Scientist: How does a small protein grip a site that offers an exposed strand edge, with backbone groups available for hydrogen bonding, flanked by both greasy and charged side chains? The target is a 4-hydroxybenzoyl-CoA thioesterase from Verrucomicrobiota, and the starting design is a 63-residue minibinder.

Target: MSDGRYSFEYQRRVEFHETDLAGIVHFSNFYRYMETAEHEFMRSLGHAIHQQKDEAEIGWPRVSAHCDFRKPAHNGDILTIRVSIEEIRTRSVRYGFSFYLDSTEPPIASGGVAVVCVKFENGGITAIPIPAQIRADLEAAQASAKLVIDK

Starting binder: HDDDGVLMRIRIRIPEEDINGFTREEYFGMHKVALKLFESAKEGEDTDIDLTKEEMLELIKEL

Predicted starting complex, target first:
Amino acid sequence: MSDGRYSFEYQRRVEFHETDLAGIVHFSNFYRYMETAEHEFMRSLGHAIHQQKDEAEIGWPRVSAHCDFRKPAHNGDILTIRVSIEEIRTRSVRYGFSFYLDSTEPPIASGGVAVVCVKFENGGITAIPIPAQIRADLEAAQASAKLVIDK
Amino acid sequence: HDDDGVLMRIRIRIPEEDINGFTREEYFGMHKVALKLFESAKEGEDTDIDLTKEEMLELIKEL
């Protein structure tokens, strides 16, 4: 359960092709925003999500995704996206995401994903325990999370 | 129900234990199915979808 903490933050601009005729971001793009935020977070820890074609290839399929929508985002808006680590299990992680147009205001959307650590082998995937170095980095990021204080 | 100003919610789930044995192609298909389900959500209506492995595989075949 998040207590208003986050481990990673980044910004992106809403692009024209992500919006409908009214200039409003289509809900499906928030799934892509969560994916990108997850990947940027892992990259910031030194862990690539895109896998090479060797025996050490690891993937993070999303087995759940959710998003609550409060206000629309428009073409040209700058989204601040905050990533939290809600839970680290043996083979899976739950991430939370909060989307801001103005980080001094409540988020316009919030969501989360659950991802499973898998190894690619012989044309398929198998769930594996999170590798020790990745787990240590995730635990350190969770422990050093910043607190959001809204006045 | 729009608690705390929430206008709509979307949630899609597959049991974690069902992930074993997907092919690499089916792994990427899962991503496309989830995206398609998000795209089909209607404004003002909550979407809450739990899929079995078999149901996900069927949706992947329909891509």

Colleague: All structures and binding effects here are computed, not measured. The binder's first strand pairs with the target strand running from V63 to F69. A loop follows the target's backbone near I125, and a helix lies against target S28, Y31 and R32. Each mutant is compared with the reference, the best design so far.

Scientist: Suppose someone swaps M8I+R24F into the binder. Is that an upgrade for binding?

Colleague: No, a predicted downgrade. On the strand, I8 touches target F27 and F69 just as methionine does. In the helix, F24 stays against target F120 but cannot keep arginine's salt bridge to E57. Binder D4 and E43 also lose contacts, so the cause is hard to assign.

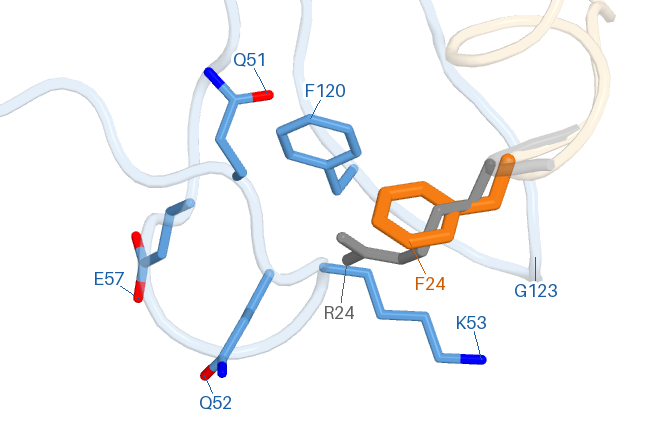
R24F near target E57, F120 and G123, with the old side chain gray, the new one orange and target residues blue. These views use one predicted model apiece and draw its polar contacts as dashes; the description keeps to bonds found in a majority of the models.

Scientist: I'm thinking about M8F+A34F. Worth it?

Colleague: Probably, yes. A large gain in binding is predicted, and this mutant becomes the reference. F8 keeps the backbone pairing and sets an aromatic ring against target F27 and F69. In the helix, A34 reaches only target Y31, whereas F34 also covers V63, S64 and A65. Filling that space plausibly buries more surface, though the two replacements share the credit.

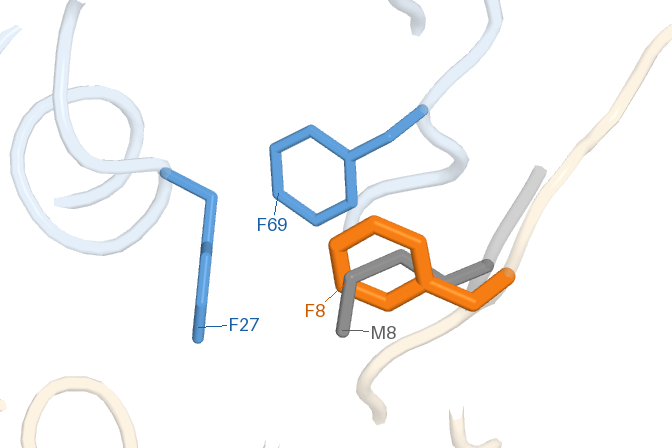
M8F beside target F27 and F69.

Scientist: Does V6F+I10L favour binding or disfavour it?

Colleague: Disfavours it, in the prediction. Just before the strand, V6 rests on target D68 and R70, while F6 trades R70 for F69. L10 retains isoleucine's contacts with target F27, C67 and F69. Both replacements remove beta-branched side chains, which suit extended backbone, but the contacts alone don't settle the cause.

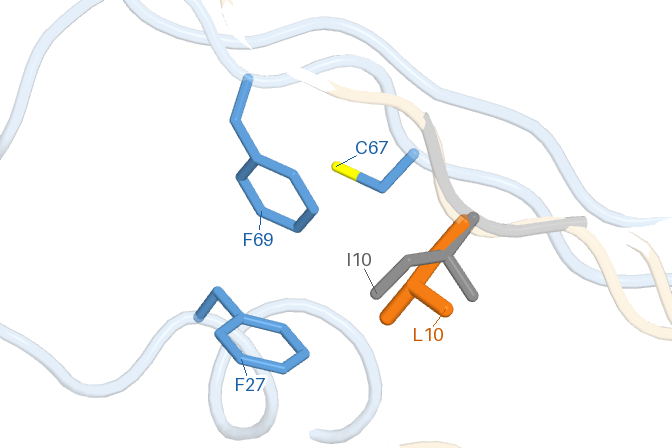
I10L among target F27, C67 and F69.

Scientist: Would swapping in N20W+A41I be an upgrade?

Colleague: No, the prediction is more of a wash. Both sit in binder loops. W20 leans on target A127 in place of asparagine's hydrogen bond to its backbone, and I41 extends alanine's contact with target F27 to F69. Binder E16 meanwhile loses its bond to target S92, so gains and losses may cancel.

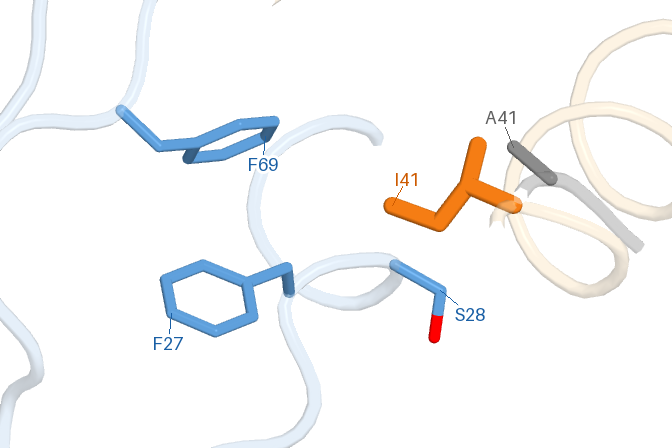
A41I near target F27, S28 and F69.

Scientist: Is R9Y+F28N worth making?

Colleague: Not for binding; no change is expected. Y9 still lies against target D68, without arginine's salt bridge. In the helix, F28 only grazes target H50, and N28 has no lasting contact. The salt bridge may be worth little because water competes well for exposed charges.

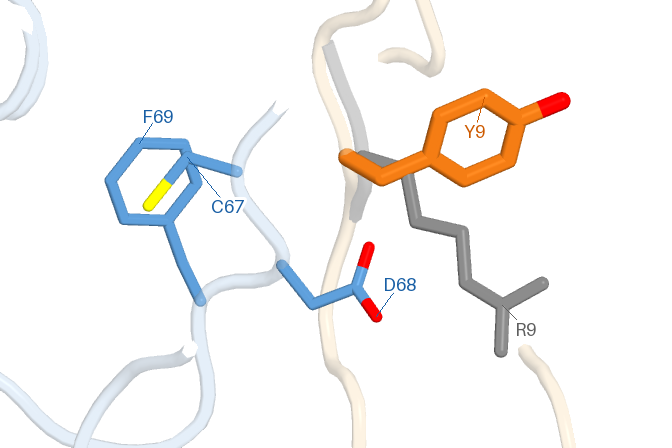
R9Y beside target C67, D68 and F69.

Scientist: Which way does D4E+R11Y push binding?

Colleague: Neither way, the prediction suggests. Near the binder's N-terminus, D4 brushes target R70, while E4 reaches it with a backbone hydrogen bond. On the strand, tyrosine rests against target H66 as arginine does, so that contact seems not to need a positive charge.

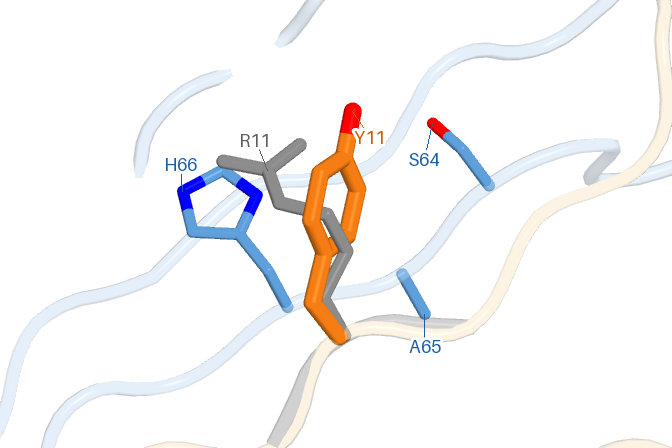
R11Y beside target S64, A65 and H66.

Scientist: Suppose we swap in L7M+F22Y. An upgrade?

Colleague: No, a wash as modelled. M7 keeps leucine's backbone bond to target F69 and its contact with R70. In the loop, Y22 keeps phenylalanine's packing and backbone bond with target I125. Such backbone bonds can survive a change of side chain, which may explain the tolerance.

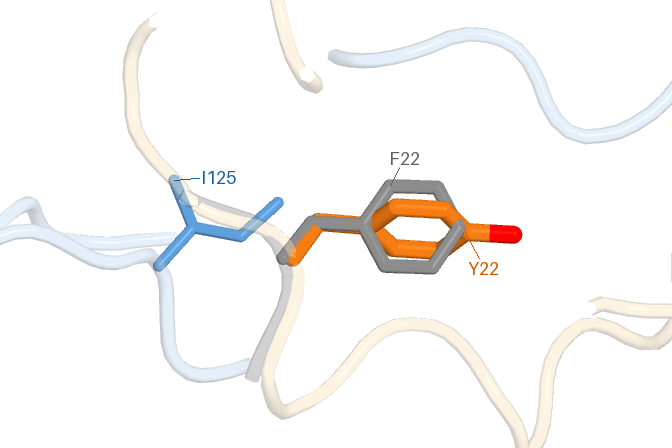
F22Y against target I125.

Scientist: What about R24L+Y27S in the helix? Worth it?

Colleague: Not for binding, which is predicted to stay about level. L24 remains on target F120 but gives up the E57 salt bridge and the backbone bond to G123. Binder Y27 covers target P61, F120 and I125, while serine scarcely reaches P61 and I125. The contacts don't explain why this costs so little. It does caution against blaming the lost salt bridge alone for M8I+R24F.

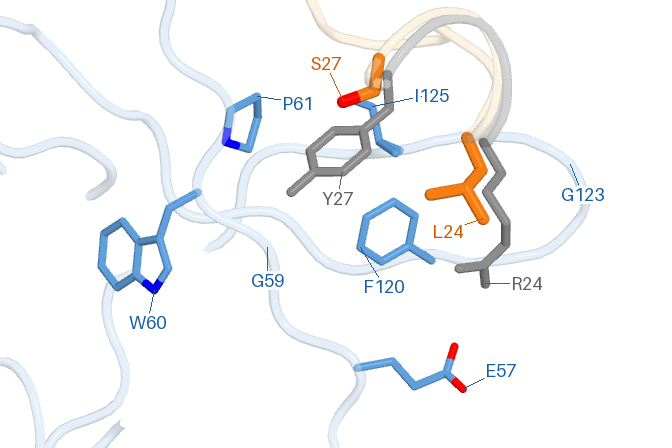
R24L and Y27S near target E57, P61, F120, G123 and I125.

Scientist: Does E16R+F38I favour binding or disfavour it?

Colleague: It is predicted to disfavour it. In the loop, R16 keeps glutamate's contacts with target S92 and V116 but brings a positive charge close to target R89. In the helix, I38 still touches target S28 and Y31 but falls short of A65 and H66, which phenylalanine reaches. Repulsion, poorer filling or both could be responsible.

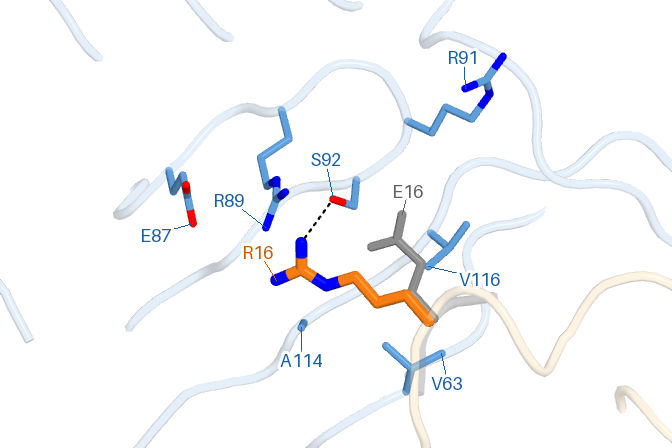
E16R near target R89, S92 and V116.

Scientist: Say someone swaps in D3E+F22Y. Is that an upgrade?

Colleague: No, the predicted result is a wash. Neither acid at binder position 3 holds a lasting contact, and Y22 again meets target I125 as phenylalanine does. The extra hydroxyl finds no evident partner.

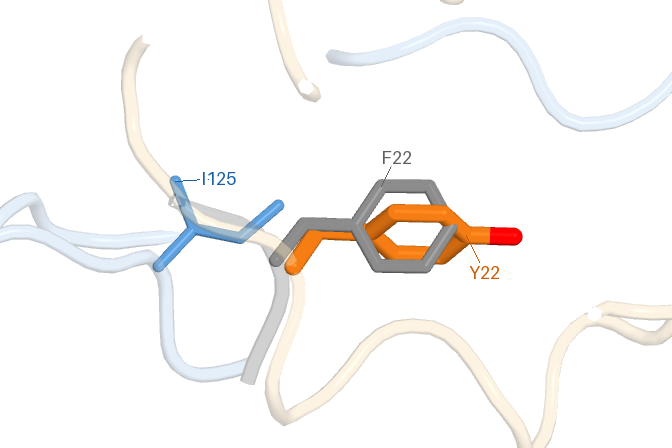
F22Y beside target I125.

Scientist: I'm considering G21L+H31V. Worth it?

Colleague: Probably not; binding is predicted to fall. Binder G21 forms a backbone bond with target I125 that disappears with leucine, perhaps because the loop needs a shape that glycine adopts more easily. In the helix, H31 hydrogen bonds to target E35, whereas valine has no polar side chain and makes no stable contact. Either loss could matter.

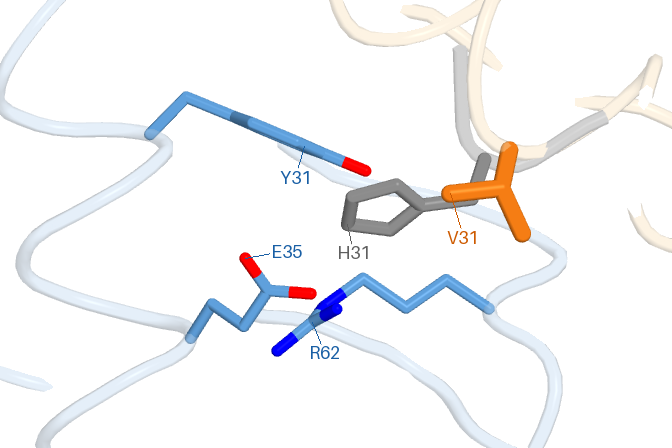
H31V near target Y31, E35 and R62.

Scientist: Does V6I+T23S help binding or hinder it?

Colleague: Neither, it seems from the prediction. I6 stays beta-branched and, like valine, rests on target D68 and R70. At loop position 23, threonine and serine both just skim target G123 and G124. Adding a carbon here and removing one there leaves the interface much the same.

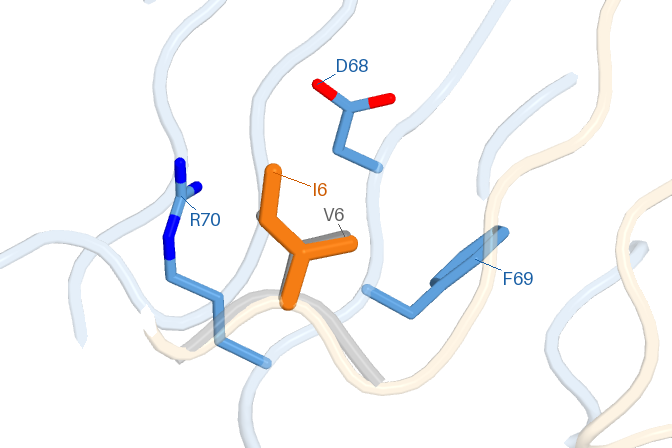
V6I beside target D68, F69 and R70.

Scientist: Suppose D4P+H31S goes in. Would that be an upgrade?

Colleague: Yes, a predicted upgrade, and this mutant becomes the reference. S31 exchanges histidine's bond to target E35 for hydrogen bonds to target Y31 and R62. P4 loses aspartate's faint contact with target R70, but binder D3 now forms a salt bridge there. Binder Y27 also gains contact with target G59 and a bond to the W60 backbone. A small polar residue may let the helix settle closer, and proline may orient the tail, but their effects aren't separated.

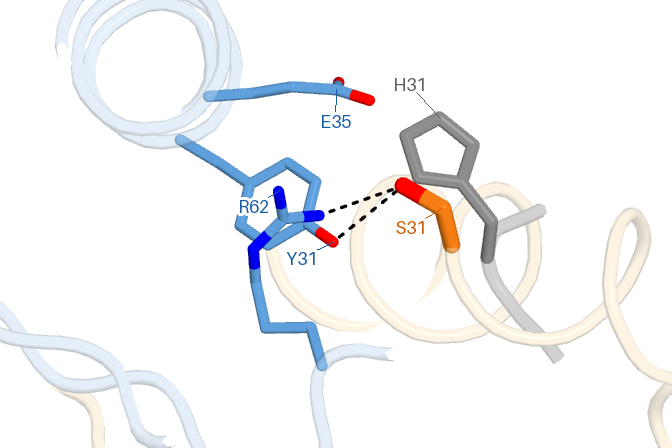
H31S among target Y31, E35 and R62.

Scientist: Is N20Y+A41L worth a try?

Colleague: Not for binding; little change is expected. Y20, like tryptophan earlier, replaces the hydrogen bond to target A127 with packing. L41 touches target F27, as alanine already does. Binder E16 loses its links to target R89 and S92, possibly offsetting any benefit from the added bulk.

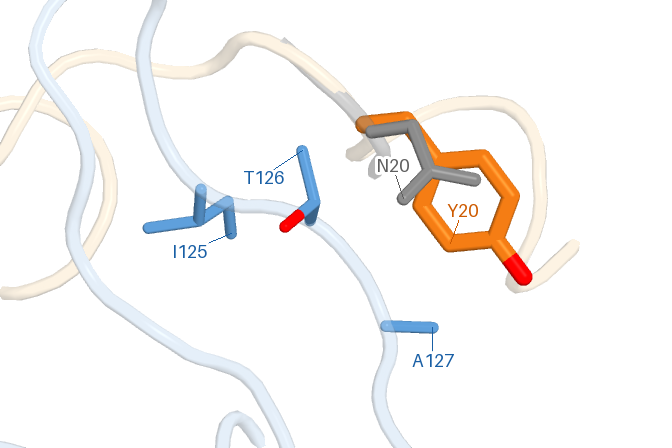
N20Y beside target I125, T126 and A127.

Scientist: Does F28Y+F34M favour binding or disfavour it?

Colleague: Disfavours it, according to the prediction. Y28 hydrogen bonds to target H50, where phenylalanine simply packs. M34 keeps target Y31 and S64 but loses V63 and A65, and binder Y27 loses its hold on target G59 and W60. A flexible chain may fill the space at position 34 less well than a broad ring.

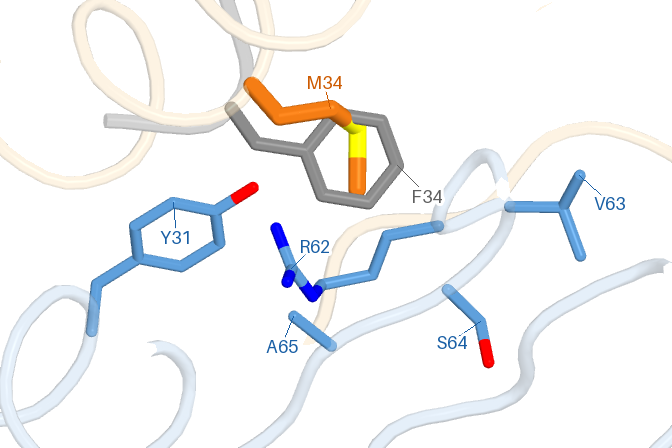
F34M near target Y31, V63, S64 and A65.

Scientist: And if someone swaps in I12V+F38S, is that an upgrade?

Colleague: No, a large predicted downgrade. V12 preserves isoleucine's backbone bond to target A65. S38 stays by target S28 and Y31 but no longer reaches A65. Binder S31 also loses its hydrogen bonds, and F34 slips off target Y31. Shrinking both side chains probably leaves a gap where the binder's strand and helix meet the target.

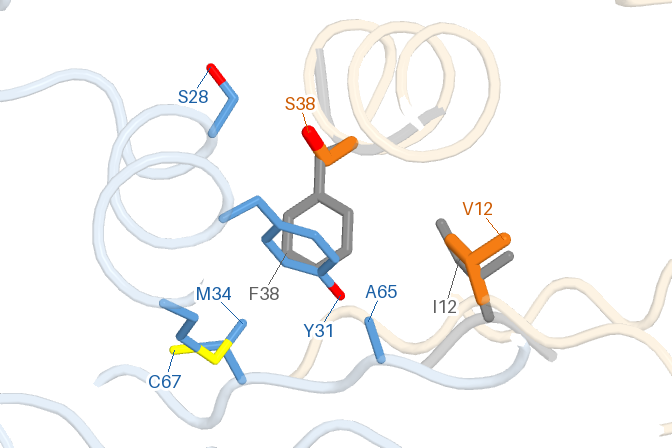
F38S and I12V near target S28, Y31, M34, A65 and C67.

Scientist: How about R11V+F28Y? Worth it?

Colleague: Not for binding, where no shift is predicted. V11 touches target H66, as arginine and tyrosine do. Y28 exchanges packing on target H50 for a hydrogen bond to Q52. Since F28Y is tolerated here, F34M looks the likelier cause of the predicted drop with F28Y+F34M.

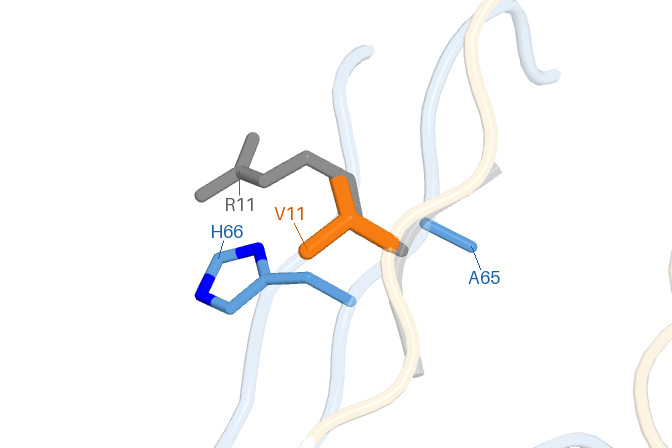
R11V beside target A65 and H66.

Scientist: Is N20L+L35E favourable or unfavourable for binding?

Colleague: Neither, as computed. L20 lies on target T126 and A127 without asparagine's hydrogen bond. In the helix, glutamate at 35 keeps leucine's contact with target Y31 and turns packing on R32 into a salt bridge. Binder E16 again loses its links to target R89 and S92, so the new charge pair may only compensate.

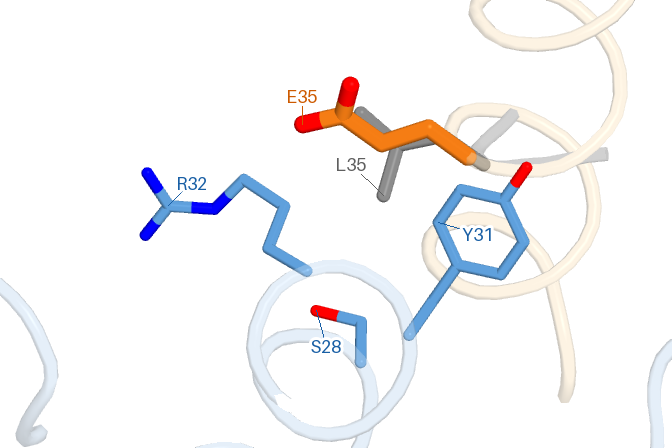
L35E near target S28, Y31 and R32.

Scientist: Which design comes out best overall?

Colleague: The one carrying D4P+M8F+H31S+A34F. It is predicted to bind far better than the start, and its modelled interface is confident.

Final binder: HDDPGVLFRIRIRIPEEDINGFTREEYFGMSKVFLKLFESAKEGEDTDIDLTKEEMLELIKEL

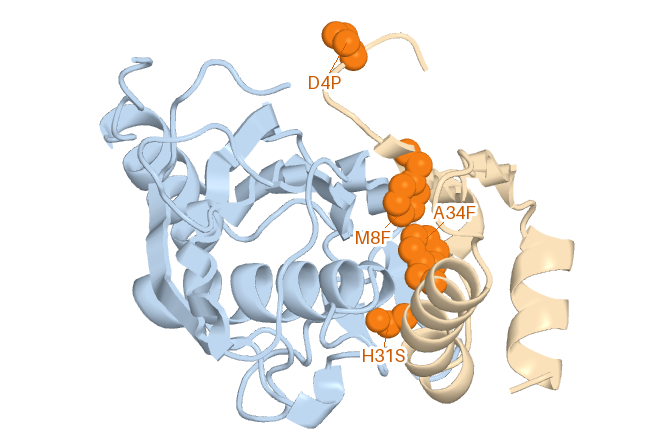
The whole final complex, with the target pale blue, the binder pale orange and side chains that differ from the start as orange spheres.

Scientist: So what does this target want from a binder?

Colleague: The predictions favour backbone pairing from binder positions 7 to 14 along target V63 to F69, with well-filled hydrophobic space beside it. That means F8 and I10 against target F27 and F69, and F34 and F38 between target Y31 and the strand. They also favour a small polar residue at binder position 31, facing target Y31 and R62, in combination with P4. Glycine at 21 and glutamate at 16, near target R89, are best kept.

Binder positions 9, 11, 20, 22 and 28 look tolerant, and extra bulk at 20 or 41 brings no predicted gain. The changes to avoid are smaller side chains at 34 or 38, a positive charge at 16, and greasy replacements at 21 and 31. Because the replacements come in pairs, each single-position preference remains an inference.